The target is a PaaI family thioesterase from Evansella, possibly one domain of a larger protein. The site lies mostly on its β-strands, with a short stretch of helix and two loops contributing, and the binder is a nanobody of 114 residues. All structures and outcomes here come from computer prediction, and none has been measured in the laboratory.

Target sequence: MNQTFKANELVTVVTENRKPPNCDITLNIQPVKAENGIAEAVWQVDEKFINGVGVAMGGYVASAADITMAYAVSSLLESSESFFSINLQTTFHKPVAVGEAVVEAKVEKKGRKVAYLIAEVKQNGKLAATVHSSVMIINNEE

Starting nanobody: QVQLVETGGGLVQPGGSLRLSCTASGFTVSDYIMTWYRQAPGKQRELVAVISSGSGYTNYTDSVRGRFTISRDNTKNMVYLQMNSLKPEDTAVYYCNVEGSDSWGQGTQVTVSS

Modelled complex:
Amino acid sequence: MNQTFKANELVTVVTENRKPPNCDITLNIQPVKAENGIAEAVWQVDEKFINGVGVAMGGYVASAADITMAYAVSSLLESSESFFSINLQTTFHKPVAVGEAVVEAKVEKKGRKVAYLIAEVKQNGKLAATVHSSVMIINNEE
Amino acid sequence: QVQLVETGGGLVQPGGSLRLSCTASGFTVSDYIMTWYRQAPGKQRELVAVISSGSGYTNYTDSVRGRFTISRDNTKNMVYLQMNSLKPEDTAVYYCNVEGSDSWGQGTQVTVSS
């Protein structure tokens, strides 16, 4: 069964060790920090994410960042707020290989209606991708 | 120079406990994501536990959740893995790592058998 969260409660995967959403399980990514607009995750890149030329498919790299950014924004939401992505823009600097990658995301700016997010995907101590996203904030009590 | 030295492994009976230590030099452990991995013969290295930078939140692979605890001592610049209720399938060489670096120590062998 798919587990759903209120948007501000996604951080409880980290703070209360709750079962994560199916997308985290599918991508083999584990969030480890989600507070104060900052999130960190460990992505175990296994063979199933590798494309025909031997590196992680760019869409999976972007997805790892997208998941991690959701935790970052969740840490700043009120219980009445939700969000959804407006865009997701990735710059690939280095290929990602099988092994551990780490993802760090932060909310650069949160307004009433829009938040701007940045994430970095690193592997072997080197920056592999930079990801930018804007998300729309919806207040369900208004 | 970044160095990680794992100690504390050994032979233990099922149901027993061990505490592994990771001594870090060349960096401050609290500034980075720190992980424990394990590798059994013929298998790929797999994640066991992770501790976040700064705040020290933790996460675990499902097979060890509730039995293993990762922690750190910032004054000694060390990371620990407390392993309780050990099972034969926990037998492996255990490694610590900093933010998915390509720098690995020699690891410490944990063997769980009667």

Residues are numbered sequentially along each chain, without an antibody numbering scheme. The target's strands present Val32, Val42 and Val102 among the charged Lys33, Glu35, Glu40 and Glu100. The nanobody's CDR2 lies over the stretch from target Val32 to Glu35, CDR1 meets the middle of the site, and CDR3 reaches target Asn124. Each mutant is compared with the baseline, the best design so far, which at first is the starting nanobody.

What does Asn97→Gly, at the base of CDR3, do? It is predicted to weaken binding greatly. Asn97 only grazes target Glu100, and the mutant cannot be placed on the target with confidence. So slight a contact does not explain the loss, though glycine may loosen the base of the loop.

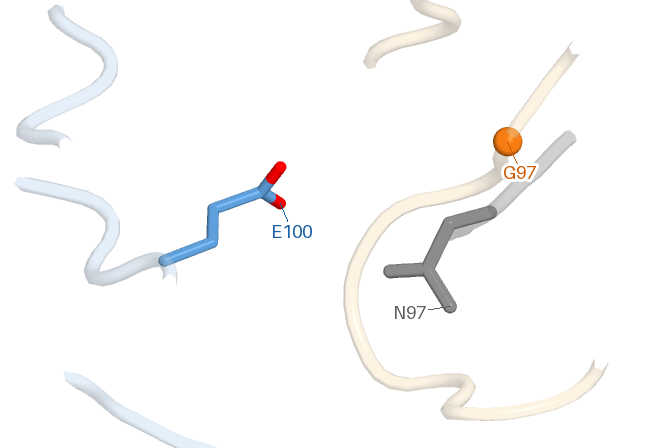
Asn97→Gly near target Glu100, with the old side chain in gray, the new one in orange and target residues in blue. Each close-up shows one of several predicted models, with close polar atoms joined by dashes; the text goes by what most predictions agree on, which may be fewer bonds.

How does Glu99→Leu fare, further along CDR3? Computed binding drops sharply. Glu99 sits near a like charge, target Glu104, which leucine should relieve, yet no reliable pose emerges. Perhaps a bulky, branched side chain fits poorly here.

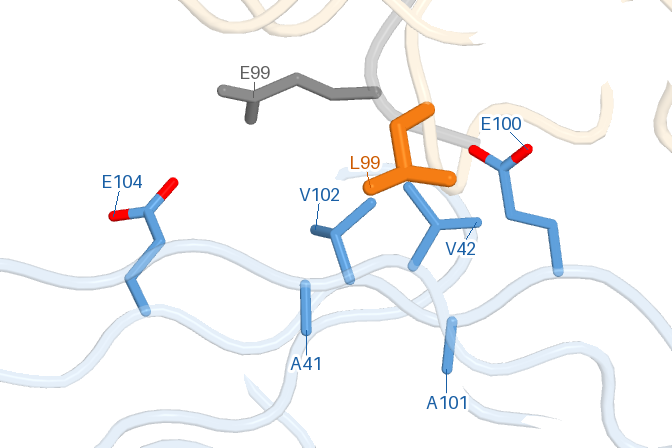
Glu99→Leu laid onto the baseline pose, with target Val42, Glu100, Val102 and Glu104.

And Ser52→Trp, in CDR2? The modelled interface deteriorates badly. Serine nestles against target Val32 and Lys33, whereas the mutant has no dependable placement. The indole ring probably needs more room than this spot offers.

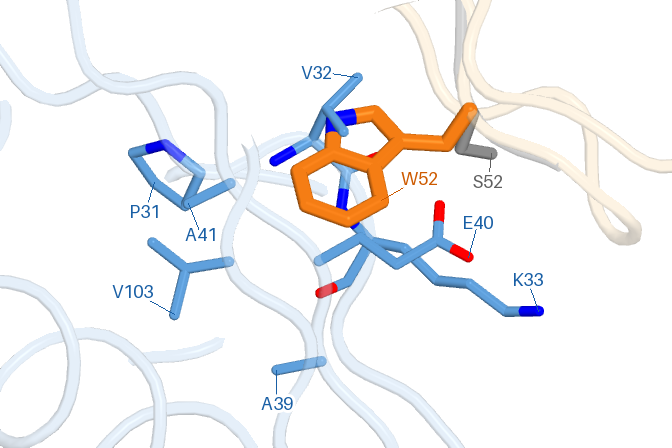
Ser52→Trp overlaid on the baseline pose, near target Val32, Lys33 and Glu40.

What happens next door with Ser53→Asp? This mutant comes out far behind in the prediction. Ser53 hydrogen-bonds through its backbone to target Lys33 and Glu40, and its hydroxyl also bonds to Glu40. The mutant's pose is uncertain, but aspartate would replace that donor with a negative charge facing another, a likely source of trouble.

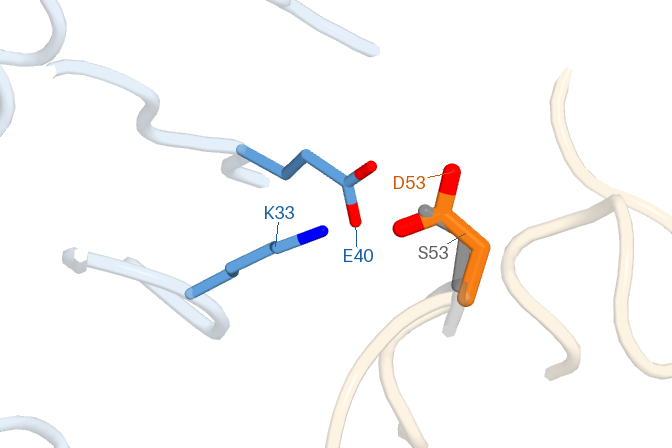
Ser53→Asp laid onto the baseline pose, with target Lys33 and Glu40.

Does Ile33→Val, in CDR1, make a difference? Computed binding stays about level. Isoleucine rests against target Glu40 and Val102, while the shorter valine keeps only Glu40. Binder Ser52 also loses its packing with target Lys33, as does binder Tyr57 with Lys33 and Glu35. These contacts seem to have some slack, but with nothing gained, isoleucine stays.

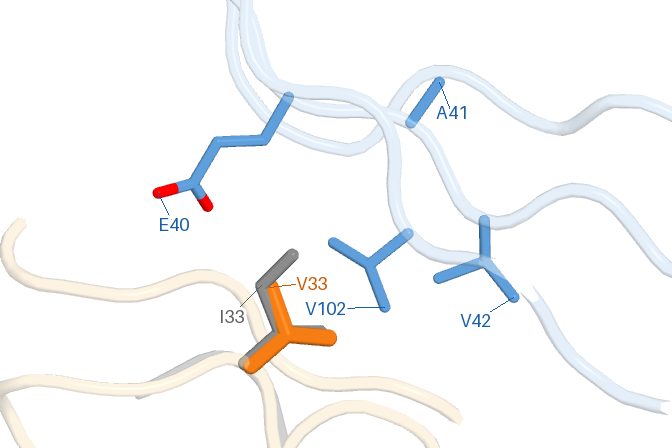
Ile33→Val beside target Glu40, Val42 and Val102.

What about Thr35→Tyr, also in CDR1? The edit is predicted to weaken binding. Threonine just brushes target Glu100, and with tyrosine the complex has no trustworthy arrangement. A long aromatic side chain may be too much for the space between the proteins.

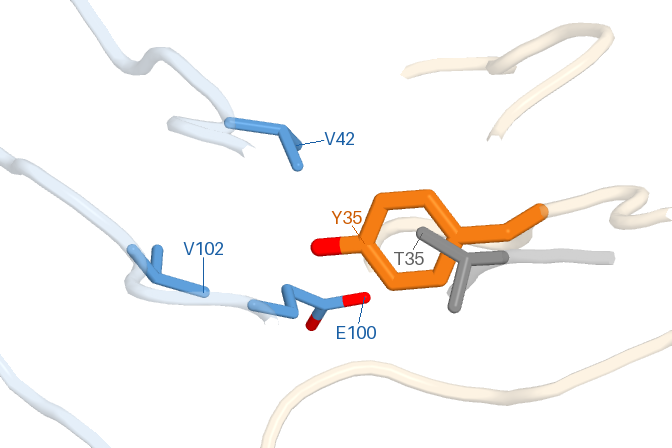
Thr35→Tyr with target Val42, Glu100 and Val102.

Back in CDR3, what comes of Glu99→Gln? Computed binding goes down, though less than with leucine. Glutamine removes the charge near target Glu104 while keeping nearly the same shape, and the pose is again unresolved. Neutralizing this position is evidently not enough by itself.

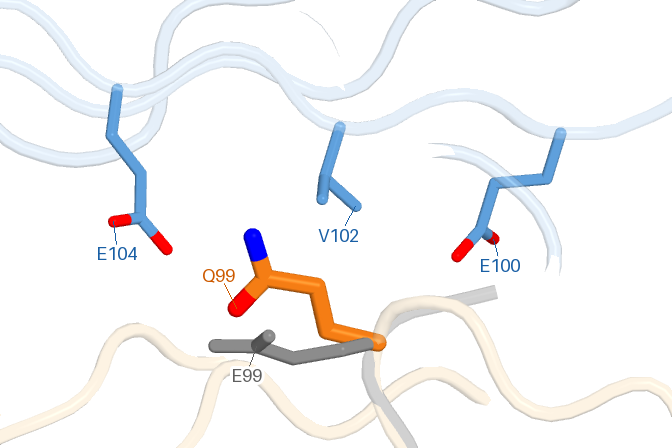
Glu99→Gln overlaid on the baseline pose, with target Glu100, Val102 and Glu104.

How does the interface respond to Ser52→Ala? It deteriorates in the model, though less severely than with tryptophan. Serine's fit against target Val32 and Lys33 gives way to an uncertain pose. Since alanine is smaller, crowding cannot be the whole story at this position. The hydroxyl may help shape CDR2, although the contacts do not show this.

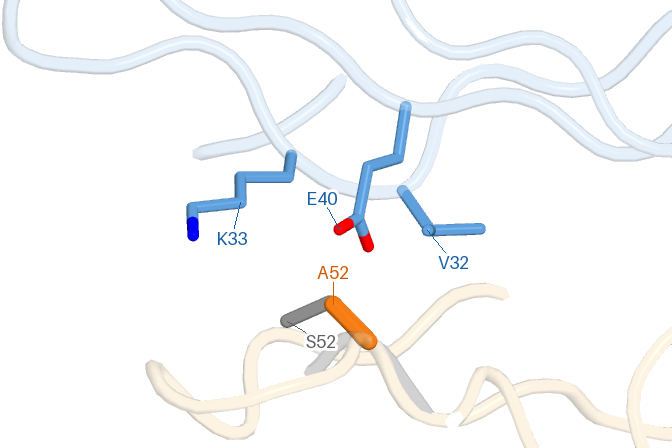
Ser52→Ala near target Val32, Lys33 and Glu40.

What follows from Thr58→Phe/Asp102→Asn, one edit in CDR2 and one in CDR3? The modelled interface improves, and this mutant becomes the baseline. Position 58 trades a faint contact with target Val32 for an equally faint one with Asn17. Where Asp102 leaned on target Asn124, the new asparagine hydrogen-bonds to it through its backbone. Elsewhere, binder Thr35 gains a hydrogen bond to target Glu100, and binder Ser55 loses one to target Glu35. Shedding a negative charge may suit this acidic surface, but neither edit is tested alone, so neither can take the credit.

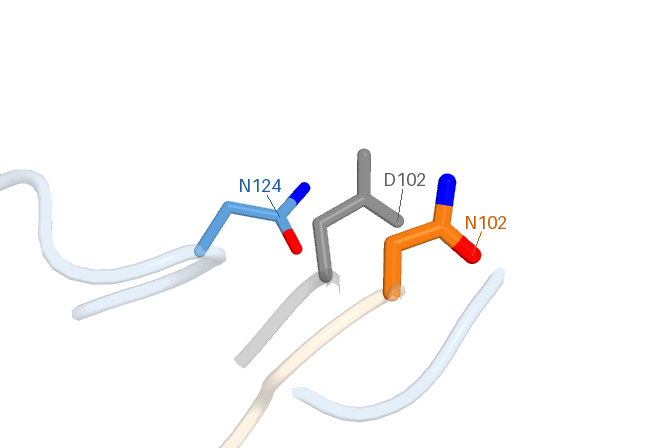
Asp102→Asn beside target Asn124.

Where does Tyr57→His, in CDR2, leave us? Predicted binding falls steeply. Tyrosine lies against target Val14, Thr15, Lys33 and Glu35, and hydrogen-bonds to Glu35. The histidine mutant has no credible pose. Its shorter, more polar ring may occupy the space without reproducing those interactions.

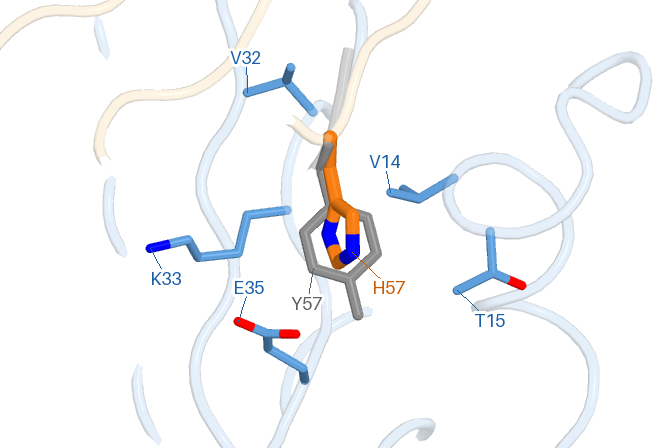
Tyr57→His among target Val14, Thr15, Val32, Lys33 and Glu35.

What is the effect of Asn102→Tyr, in CDR3? The mutant comes out behind in the prediction. Tyrosine packs against target Asn124, but the backbone hydrogen bond from this position disappears, along with the one between the backbones of binder Gly100 and target Asn124. The ring seems to displace the loop, and its packing does not make up for the lost bonds.

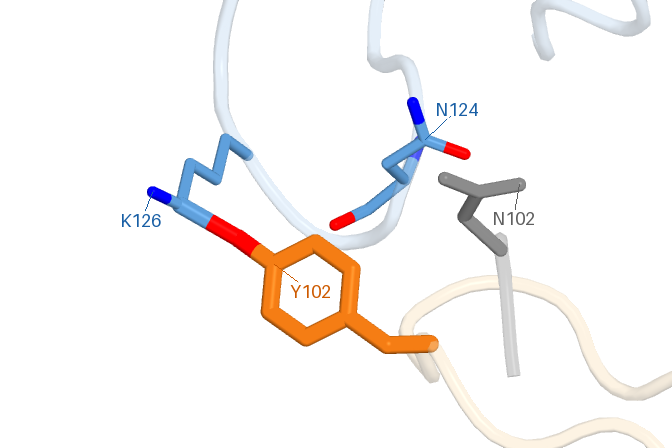
Asn102→Tyr with target Asn124 and Lys126, the earlier binder laid onto the new pose.

And if position 99 takes Glu99→Ala? This is predicted to strengthen binding, so alanine joins the baseline. Glutamate was pressed against target Val102 and close to the like charge of Glu104, while alanine only skims target Val42, Glu100 and Val102. The gain comes even though binder Thr35 loses its bond to target Glu100, and framework residues Tyr37 and Leu47 stop packing on target Gln44. Leucine and glutamine also removed the charge, so small size is the likely distinction, with the caveat that they were tested on an earlier baseline.

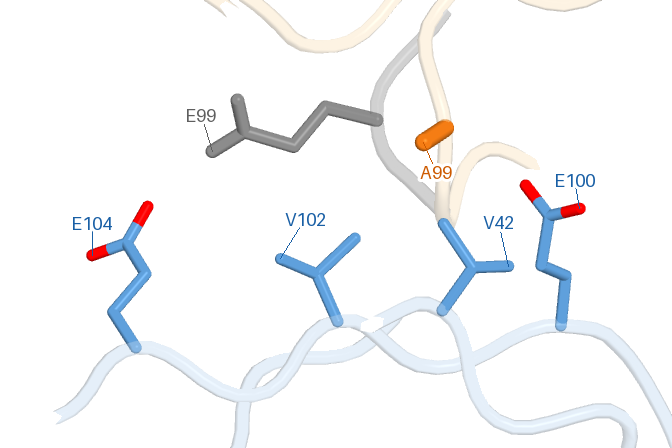
Glu99→Ala with target Val42, Glu100, Val102 and Glu104.

What does the neighboring edit, Gly100→Asp, bring? Computed binding goes down a long way. The glycine backbone hydrogen-bonds to target Glu100 and to the backbone of target Asn124, and the mutant finds no convincing placement. A side chain would probably crowd this close approach, and an acidic one would also be repelled by target Glu100.

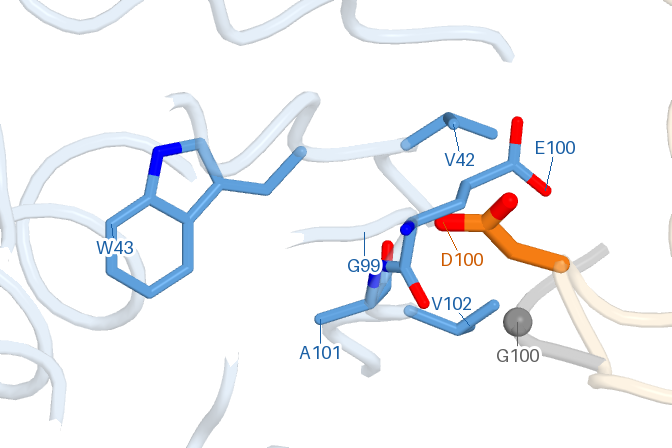
Gly100→Asp laid onto the baseline pose, near target Val42, Trp43, Glu100 and Val102.

Returning to CDR1, what does Thr35→Ile do? The mutant comes out ahead in the prediction and becomes the baseline. Threonine was only brushing target Glu100, whereas isoleucine packs against target Val42. Binder Asn59 gains a hydrogen bond to target Asn17, while binder Tyr37 loses one to target Gln44. Isoleucine keeps threonine's branched shape and offers the valine a nonpolar partner, apparently without the excess bulk of tyrosine.

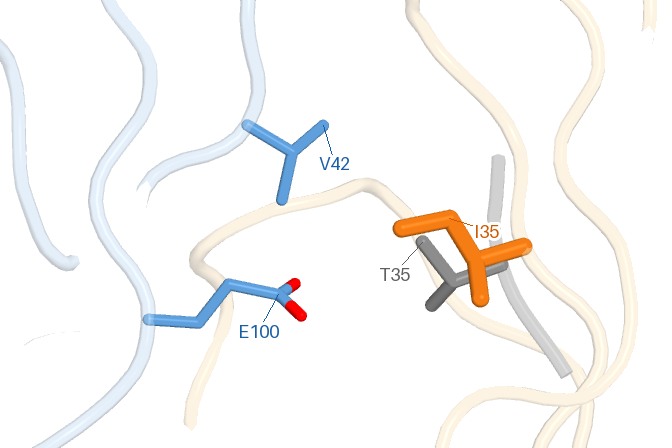
Thr35→Ile beside target Val42 and Glu100.

How does Tyr57→Gly compare? The prediction is essentially unchanged, so tyrosine is kept. The ring's contacts with target Val14, Thr15, Lys33 and Glu35 vanish, but glycine makes a backbone-to-backbone hydrogen bond with target Val32. Binder Phe58 forms another with target Val14, and binder Leu47 packs against target Gln30 and Gln44. In exchange, binder Ile33 loses its packing on target Val32, and binder Ser53 its bonds to target Glu40. Tyrosine is therefore not indispensable: glycine seems to allow a compensating fit that histidine does not.

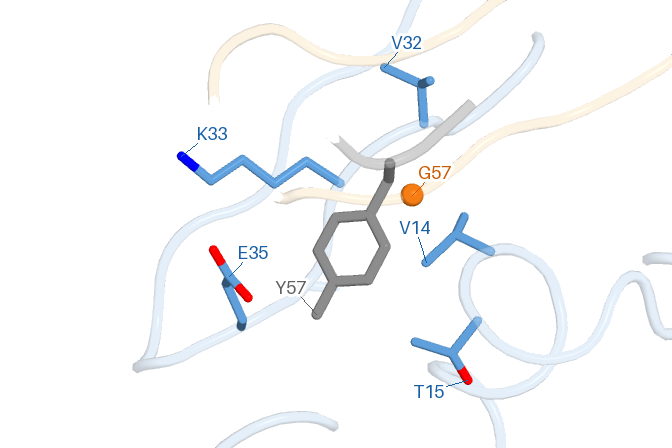
Tyr57→Gly with target Val14, Thr15, Val32, Lys33 and Glu35.

The best design overall carries Thr35→Ile/Thr58→Phe/Glu99→Ala/Asp102→Asn. It comes out far ahead of the starting nanobody in the prediction, and its interface is modelled with confidence.

Final nanobody: QVQLVETGGGLVQPGGSLRLSCTASGFTVSDYIMIWYRQAPGKQRELVAVISSGSGYFNYTDSVRGRFTISRDNTKNMVYLQMNSLKPEDTAVYYCNVAGSNSWGQGTQVTVSS

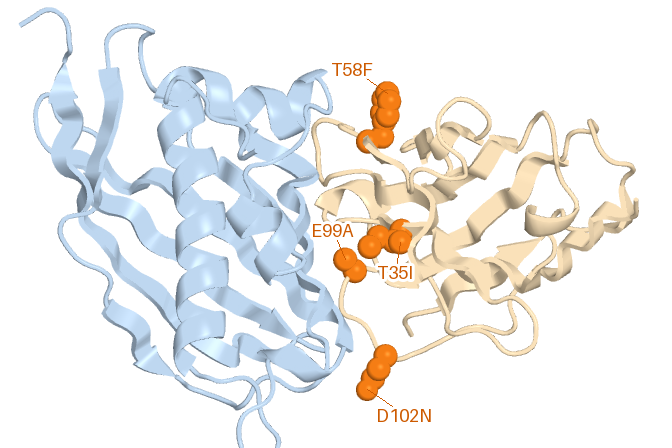
The whole final complex, with the target in pale blue, the binder in pale orange and the side chains that differ from the start as orange spheres.

So what does this target want from a binder? The predictions favor compact nonpolar side chains over its strand valines: binder Ile35 on target Val42, Ile33 on target Val32 and Val42, and Val50 on target Val32. They also favor hydrogen-bond donors for its glutamates, with binder Ser53 meeting target Glu40, Tyr57 meeting target Glu35, and Tyr37 meeting target Glu100. Serine is the preferred residue of those tried at binder position 52, while position 57 does about equally well with tyrosine or glycine.

In CDR3, the predictions favor a small, neutral residue at 99, glycine at 100 and asparagine at 97. Asparagine at 102, introduced together with Phe58, accompanies backbone bonding to target Asn124. They disfavor new acidic side chains at binder positions 53 and 100, large rings at 35, 52 and 102, histidine at 57, and leucine or glutamine at 99. Overall, the modelled interface is best served by side chains that fit closely and leave the CDR3 backbone free to reach the target.